# Fitting an antibody to a core-binding domain

How can an antibody grip a helical surface where tyrosines and aliphatic side chains lie among acids and bases? It must cover the oily parts without stranding charges away from water or a partner. The target here is a core-binding (CB) domain-containing protein from Kiritimatiellales. All structures and binding effects below are computed, not observed.

Target: MAKEHVKRKMSGKEQVFWGKYAEKLAKYGVSGRNAEWHVRRAQEFVYGLDGLKLNAVSSAYLDSYLDVLGRTPGFKVWQLRQVIYALRILFLEMTELDWPAAYDWKKGSGRLIRHFGIQLPWQAVF

Starting antibody Fv: VH: QVQLVQSGAEVKKPGSSVKVSCKASGGDFSRHRVSWVRQAPGQGLEWMGGIIPLVDITNYAQKFQGRVTITADESTSTAYMELSSLRSEDTAVYYCARRDPDDDPSMTGLSVWGQGTLVTVSS VL: AIRMTQSPSSVSASVGDRVTITCRASQGVVIFFAWYQQKPGRAPKLLISTGNKRPSGVPSRFSGGGSGRGFTLTISSLQLEDFATYYCQQSLGLFSTFGQGTKVEIK

Predicted complex (target, then binder):
């Protein structure tokens, strides 16, 4: 009910965009409830830009966004990992930007270690 | 023209709750964050949290986590902020604010503010 | 959370004076930044947006400076209507923080 109501309020372009994103998630093996959470994380980022266009986002903005989340009390390791995965797919598959291909997505792994004080296997991040 | 109109002043007892409404007109309600900011007498501005109505995504400042609930009703273009377990320190003017959707997309910041709602918490 | 520290807390000045207010973030690199003016009994008014942009209708005597973690608001020639309290703000997607404010008073 609520999800159907929200979908009907989205523009045709928005529905196409998020539909394509969901298809890309499936390509990366992300499905079901996990895919719903990835979409939510990507939407938090995109609609949180508050008028700034996604193709205008810098790597410095992304660095700051992840730093804030990693320092947020109550924000758990799995949530930050989920954000990193969701945003990597968003930037690589849904933007025309060049910098995402060269971005150090493993740097988010260092944020997890620094903020939570635990050693994580590097493969667990990606 | 984008406008935010808030509900009227309230006098509350300690331990009770208050719910302030913020009705938007003249622009896209659903896609832009509605922020809540309070100001105690003689004090500065304090960001409390916000909501993105289209996707029902909320975020709260740590200080208010557990006591504040921010909601939105898209059918009436109205956001709400509810603050529970009120104390005398919660006496403040409560504002809702957002960007003007007609502004240049690169123009960030809270360009549209409600008139403010005074909440007085006293015995 | 990022703390935004303004200085000075207050300044006494005369009409025609040049006034500079600073704001510094405790950590990180601030991406979205704004300055607000507030007069007693009124809601804040946006003066300067990200990129030190001035909204339509804000006088050119108001200018912003800085980037990263250190920012300034300059009033090049203070007018009578500029006696007010000024706040900085950072925003990053989900969260926001205001500075504690700077009161500009008549000397």
């Amino acid at each position: 009910m609520a999800k159907e109501h929200v979908k009907r309020k989205m523009s045709g372009k928005e529905q196409v965009f998020w539909g394509k994103y969901a298809e890309k998630l499936a390509k990366y093996g992300v499905s079901g409830r996990n895919a719903e959470w990835h979409v939510r994380r990507a939407q938090e980022f995109v609609y949180g830009l508050d008028g700034l266009k996604l193709n205008a986002v810098s790597s410095a903005y992304l660095d700051s966004y992840l730093d804030v989340l990693g320092r947020t009390p109550g924000f758990k390791v799995w949530q930050l990992r989920q954000v990193i995965y969701a945003l990597r797919i968003l930037f690589l598959e849904m933007t025309e930007l060049d910098w995402p291909a060269a971005y150090d997505w493993k740097k988010g792994s260092g944020r997890l270690i620094r903020h939570f004080g635990i050693q994580l296997p590097w493969q667990a991040v990606f | 023209q984008v406008q935010l109109v808030q509900s009227g002043a309230e006098v509350k007892k300690p331990g009770s709750s208050v719910k302030v409404s913020c009705k938007a007109s003249g622009g896209d309600f659903s896609r832009h964050r509605v922020s809540w900011v309070r100001q105690a007498p003689g004090q500065g501005l304090e960001w409390m949290g916000g909501i993105i109505p289209l996707v029902d995504i909320t975020n709260y400042a740590q200080k208010f986590q557990g006591r504040v609930t921010i909601t939105a009703d898209e059918s009436t273009s109205t956001a709400y902020m509810e603050l529970s377990s009120l104390r005398s320190e919660d006496t403040a003017v409560y504002y809702c604010a957002r960007r003007d959707p007609d502004d240049d997309p690169s123009m960030t910041g809270l360009s549209v503010w409600g008139q403010g709602t005074l909440v007085t918490v006293s015995s | 959370a990022i703390r935004m520290t303004q200085s000075p807390s207050s300044v006494s000045a005369s009409v025609g004076d040049r006034v500079t207010i600073t704001c510094r973030a405790s950590q990180g690199v601030v991406i979205f930044f704004a300055w607000y003016q507030q007069k007693p009994g009124r809601a804040p008014k946006l003066l300067i947006s990200t990129g030190n942009k001035r909204p339509s209708g804000v006088p050119s005597r108001f200018s912003g400076g800085g980037s990263g973690r250190g920012f300034t608001l300059t009033i090049s020639s203070l007018q009578l209507e500029d006696f007010a309290t000024y706040y900085c703000q950072q925003s990053l997607g989900l969260f926001s923080t205001f500075g504690q404010g700077t009161k500009v008073e008549i000397k």

Binder residues are marked HC (heavy chain) or LC (light chain) and numbered sequentially along each chain; unmarked residues are the target's. Each round is compared with the parent sequence, the best design so far.

## Round 1

Q: In CDR-H1, HC R31 salt-bridges E14 and hydrogen-bonds to K9's backbone, while HC R33 grazes G48 and D50. Is it correct that HC R31G with HC R33G is predicted to outperform the parent sequence?

A: Incorrect; it is predicted to underperform. HC G33 makes a backbone hydrogen bond to D50, but both HC R31 bonds vanish. Removing positive charge near two acids probably hurts.

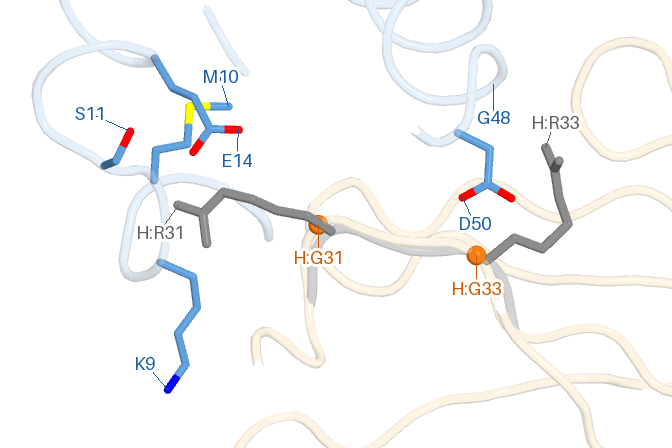
HC R31G and HC R33G near K9, E14 and D50, with old side chains gray, new ones orange and target residues blue. These views use one predicted model apiece and draw its polar contacts as dashes; the text counts only contacts that most of the models share.

## Round 2

Q: HC R31 pairs with E14; LC L92, in CDR-L3, rests on Y61, S64, Y65 and V68. Were the binder to carry HC R31K and LC L92W, how would it fare?

A: Likely worse. Tryptophan touches the same residues, and lysine keeps the salt bridge but loses the K9 bond. Either swap could be responsible.

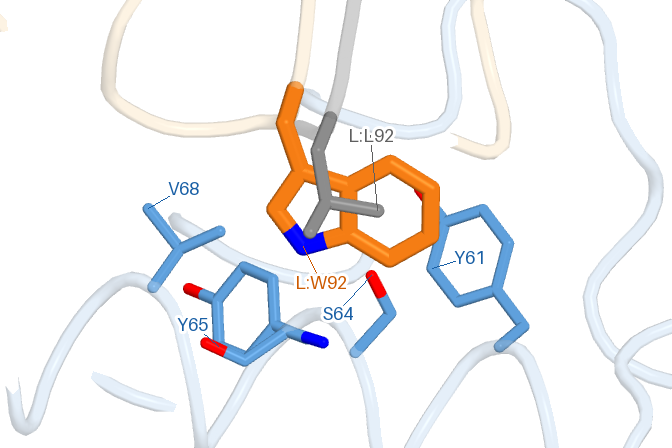
LC L92W beside Y61, S64, Y65 and V68.

## Round 3

Q: LC I31, in CDR-L1, lies against A60 and Y61. True or false: LC I31D would favor binding in the model.

A: True, and it carries forward. Aspartate makes no lasting contact, while the backbone bond to S64 passes from LC V29 to LC G28. The loop may settle better, though the contacts offer no clear explanation.

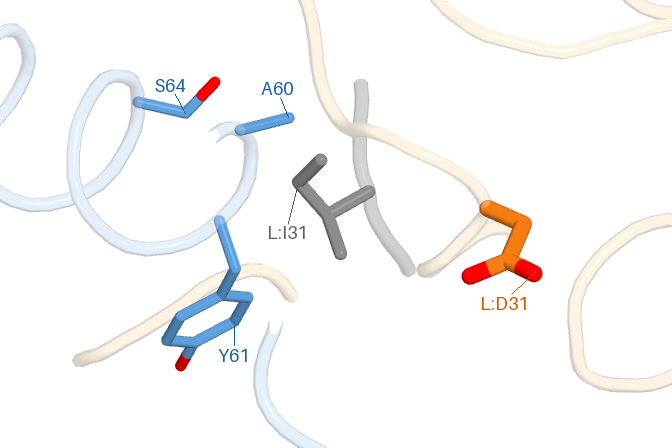
LC I31D near A60, Y61 and S64.

## Round 4

Q: HC V55, in CDR-H2, touches Y47 and bonds through its backbone to R40; LC L92 covers Y61, S64 and Y65. What do HC V55L and LC L92I do to predicted affinity?

A: They raise it, and both are kept. The longer HC L55 adds V6 and Q43, while LC I92 trades Y65 for V68. Better nonpolar fit is plausible, but the credit cannot be divided.

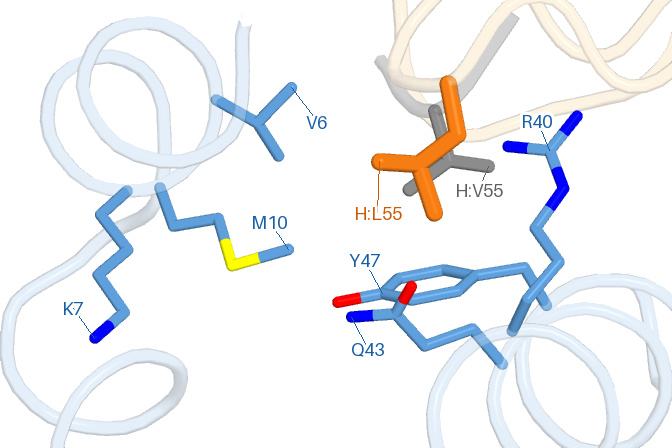
HC V55L among V6, R40, Q43 and Y47.

## Round 5

Q: LC Q27 hydrogen-bonds to R71, and LC G93's backbone to Y61. Is a variant with LC Q27N and LC G93V expected to bind less well than the parent sequence?

A: Yes, far less well in the model. Asparagine turns to D67; valine meets Y65 and V68, ceding the Y61 bond to LC I92. A side chain in glycine's place may distort the loop.

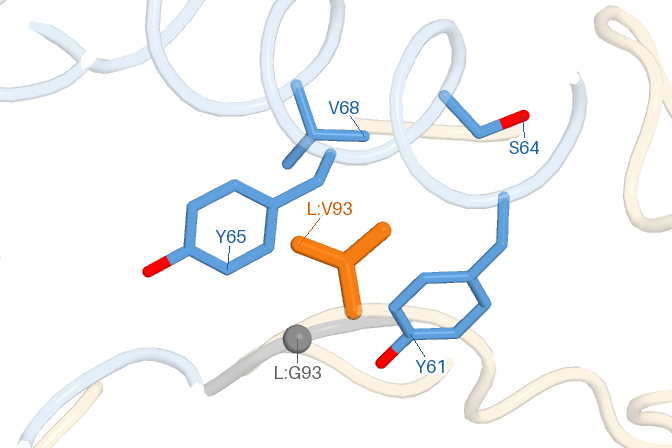
LC G93V near Y61, Y65 and V68.

## Round 6

Q: In CDR-H2, HC D56 brushes R40 and HC I57 leans on E44. Are HC D56L and HC I57E likely to strengthen binding?

A: No, they probably weaken it greatly. Leucine finds no steady partner. Glutamate salt-bridges R40 but sits close to E44, where repulsion may outweigh the gain.

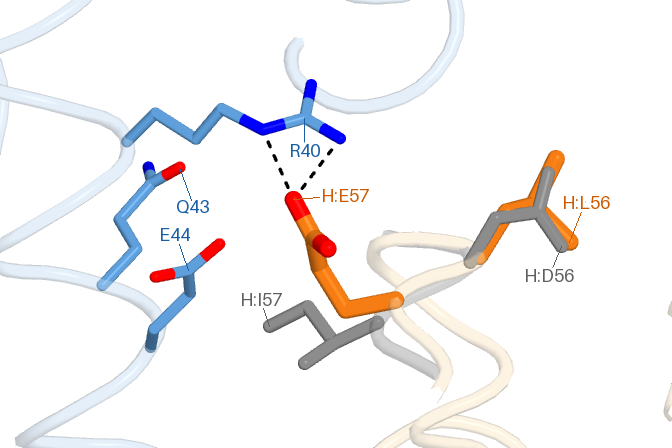
HC D56L and HC I57E near R40, Q43 and E44.

## Round 7

Q: In CDR-L1, LC F32 contacts L52 and Y61; LC F33 has no steady target contact. Is it correct that LC F32M with LC F33L is predicted to outperform the parent sequence?

A: Correct, so both swaps stay. Methionine keeps both partners, LC L33 remains off the target, HC T108 reaches L52, and LC I92 gains Y65. Flexible methionine may let neighbors close in, though LC L33 could help indirectly.

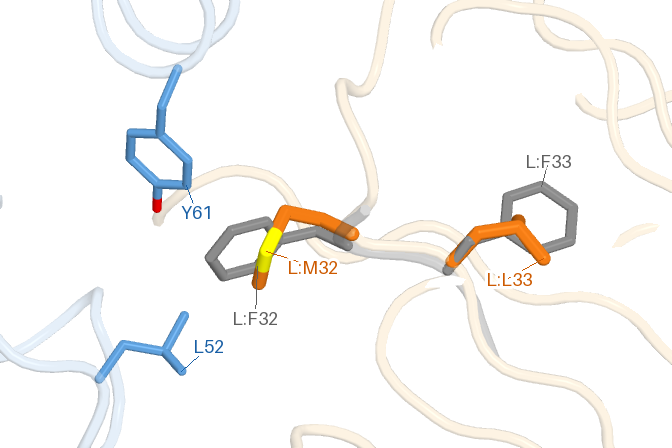
LC F32M and LC F33L, shown with L52 and Y61.

## Round 8

Q: LC I92 spans Y61, S64, Y65 and V68; LC L94 touches E44. How would a binder carrying LC I92R and LC L94M fare?

A: Likely far worse. No reliable bound arrangement emerges, so the new contacts are unknown. Charge on a largely nonpolar patch is one possible cause.

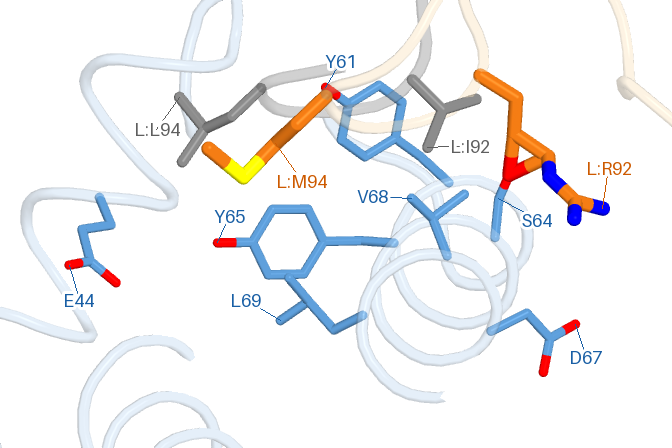
LC I92R and LC L94M, shown with E44, Y61, Y65 and V68.

## Round 9

Q: LC M32 touches L52 and Y61, and LC L94 touches E44. True or false: LC M32L with LC L94F would favor predicted binding.

A: False; the pair is predicted to disfavor it strongly. Phenylalanine adds Y65 and L69, but LC L32 loses L52, and HC contacts with D50 and L52 slip. The altered shapes may shift the whole antibody.

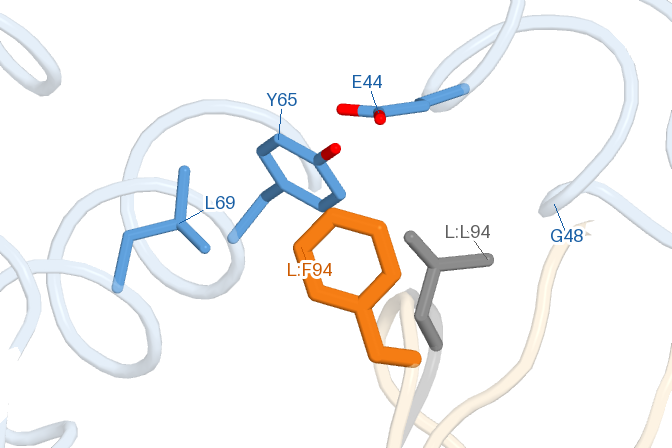
LC L94F among E44, Y65 and L69.

## Round 10

Q: HC S106, in CDR-H3, skims L52, while LC L94 rests on E44. What do HC S106R and LC L94N do to computed affinity?

A: Nothing meaningful; it holds steady, and the parent sequence stays. Arginine still only skims L52, and asparagine hydrogen-bonds to E44's backbone. HC R33 gains a salt bridge to D50 as HC R99 lets go, so gains and losses may cancel.

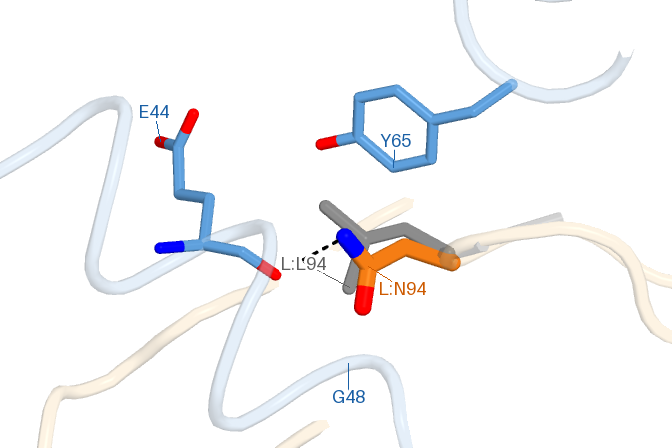
LC L94N near E44, G48 and Y65.

## Round 11

Q: HC R31 salt-bridges E14. Is the HC R31N variant predicted to bind less well than the parent sequence?

A: Yes, less well. Short, neutral asparagine only grazes E14 and D50, and neighboring HC H32 releases D50. This lone swap suggests that arginine's reach and charge both secure E14 and steady the loop.

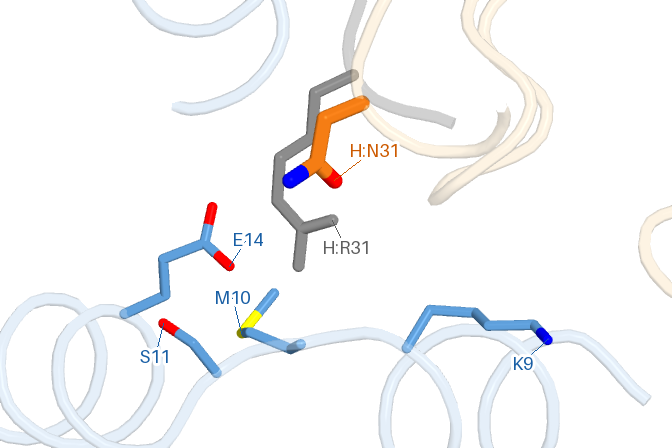
HC R31N near K9, M10 and E14.

## Round 12

Q: LC G93's backbone bonds to Y61, and LC L94 contacts E44. Are LC G93S and LC L94Y likely to strengthen binding?

A: No, they probably weaken it sharply. Tyrosine hydrogen-bonds to E44 and Y65, but serine, like valine earlier, meets Y65 and V68 and forfeits the Y61 bond. HC contacts with D50 and L52 also go, perhaps because added bulk displaces the binder.

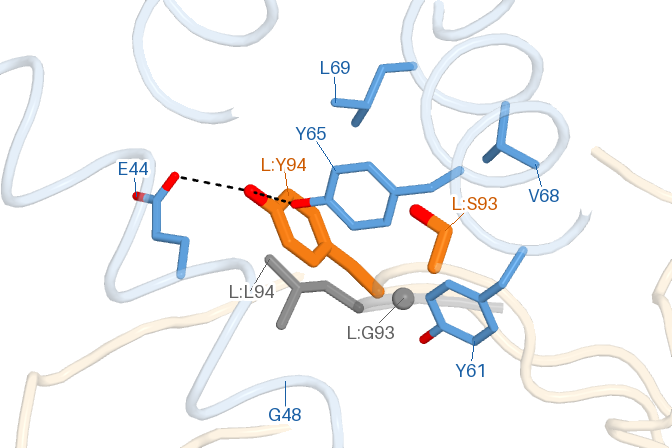
LC G93S and LC L94Y among E44, Y61, Y65 and V68.

## Round 13

Q: LC M32 bridges L52 and Y61; LC F95, in CDR-L3, covers V68. Is it correct that LC M32L with LC F95V is predicted to outperform the parent sequence?

A: Incorrect; it is predicted to fall far short. Leucine again misses L52, and valine loses V68. Both replacements may lack the necessary reach.

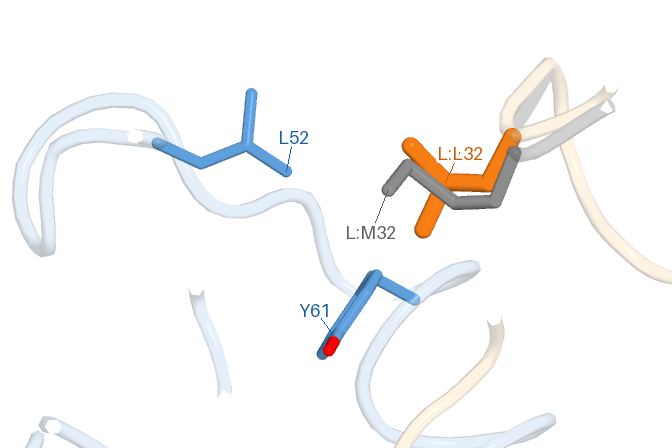
LC M32L beside L52 and Y61.

## Round 14

Q: HC R31 pairs with E14, and HC I52, in CDR-H2, sits on Y47. Were the binder to carry HC R31I and HC I52F, how would it fare?

A: Likely much worse. Phenylalanine keeps Y47, but isoleucine cannot pair with E14, and HC H32 and HC R33 lose bonds to D50. Those polar losses probably contribute; the larger ring might too.

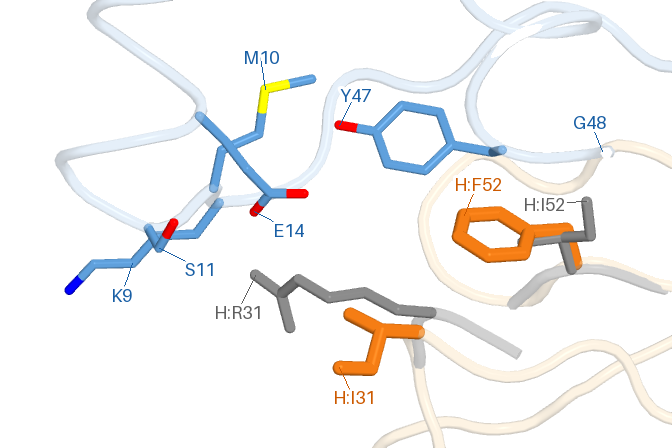
HC R31I and HC I52F near E14, Y47 and G48.

## Round 15

Q: HC L55 nestles against M10, Q43 and Y47, and LC L94 against E44. True or false: HC L55R with LC L94V would favor modelled binding.

A: False; the model strongly disfavors it. Arginine hydrogen-bonds to Q43 but abandons M10 and Y47 and approaches positively charged R40; valine hardly reaches E44. Repulsion and lost packing are plausible causes.

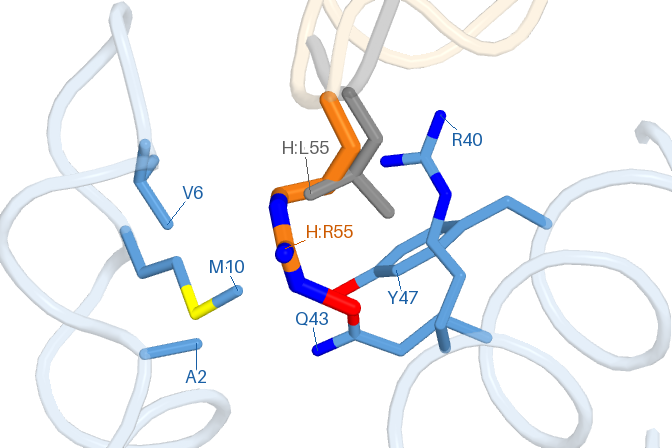
HC L55R among M10, R40, Q43 and Y47.

## Round 16

Q: LC Q27 lies against R71, and LC F95 against V68. What do LC Q27S and LC F95Y do to predicted affinity?

A: Nothing meaningful, so neither is kept. Serine hydrogen-bonds to R71, perhaps offsetting tyrosine's lighter touch on V68.

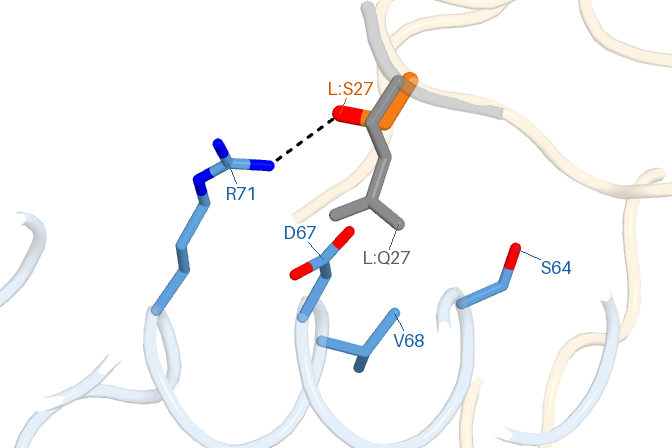
LC Q27S near D67 and R71.

## Round 17

Q: LC I92 covers Y61, S64, Y65 and V68; LC L94 touches E44. Is a variant with LC I92L and LC L94K expected to bind less well than the parent sequence?

A: Yes, less well in the model. Leucine loses V68. Lysine salt-bridges E44 but comes near R41, whose like charge may erase the benefit.

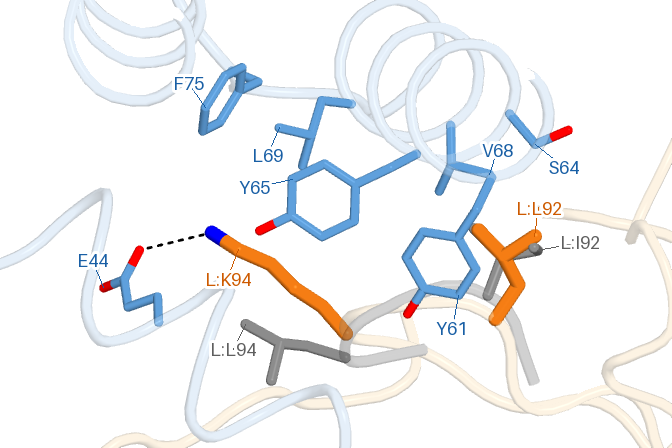
LC I92L and LC L94K among E44, Y61, Y65 and V68.

## What the target wants

The best design comes from round 7 and carries HC V55L with LC I31D, LC F32M, LC F33L and LC L92I. It is predicted to bind far better than the starting antibody, with a confidently modelled interface.

Final design: VH: QVQLVQSGAEVKKPGSSVKVSCKASGGDFSRHRVSWVRQAPGQGLEWMGGIIPLLDITNYAQKFQGRVTITADESTSTAYMELSSLRSEDTAVYYCARRDPDDDPSMTGLSVWGQGTLVTVSS VL: AIRMTQSPSSVSASVGDRVTITCRASQGVVDMLAWYQQKPGRAPKLLISTGNKRPSGVPSRFSGGGSGRGFTLTISSLQLEDFATYYCQQSIGLFSTFGQGTKVEIK

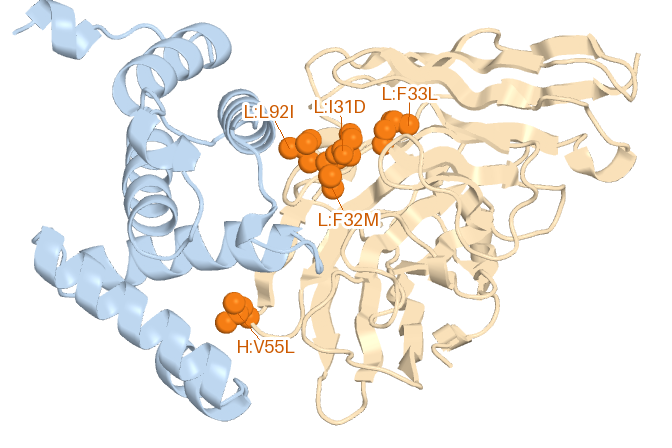
The final complex, with the target pale blue, the binder pale orange and changed side chains as orange spheres.

The predictions favor two nonpolar grips. In one, HC I52, HC L54 and HC L55 surround Y47. In the other, flexible LC M32 spans L52 and Y61, branched LC I92 covers Y61, S64, Y65 and V68, and an aromatic ring at LC 95 borders V68.

They also favor polar anchors: HC R31 for E14, HC H32, HC R33 and HC R99 around D50, and LC G93 for its backbone bond to Y61. Aspartate is preferred to isoleucine at LC 31, despite making no steady contact.

Most swaps come in pairs, so the cautions are tentative. The predictions argue against replacing HC R31 or LC G93, shortening the reach of LC M32, putting arginine at HC 55 or LC 92, and placing rings at LC 94. They also discourage salt bridges that bring a like charge close, as at HC 57 and LC 94.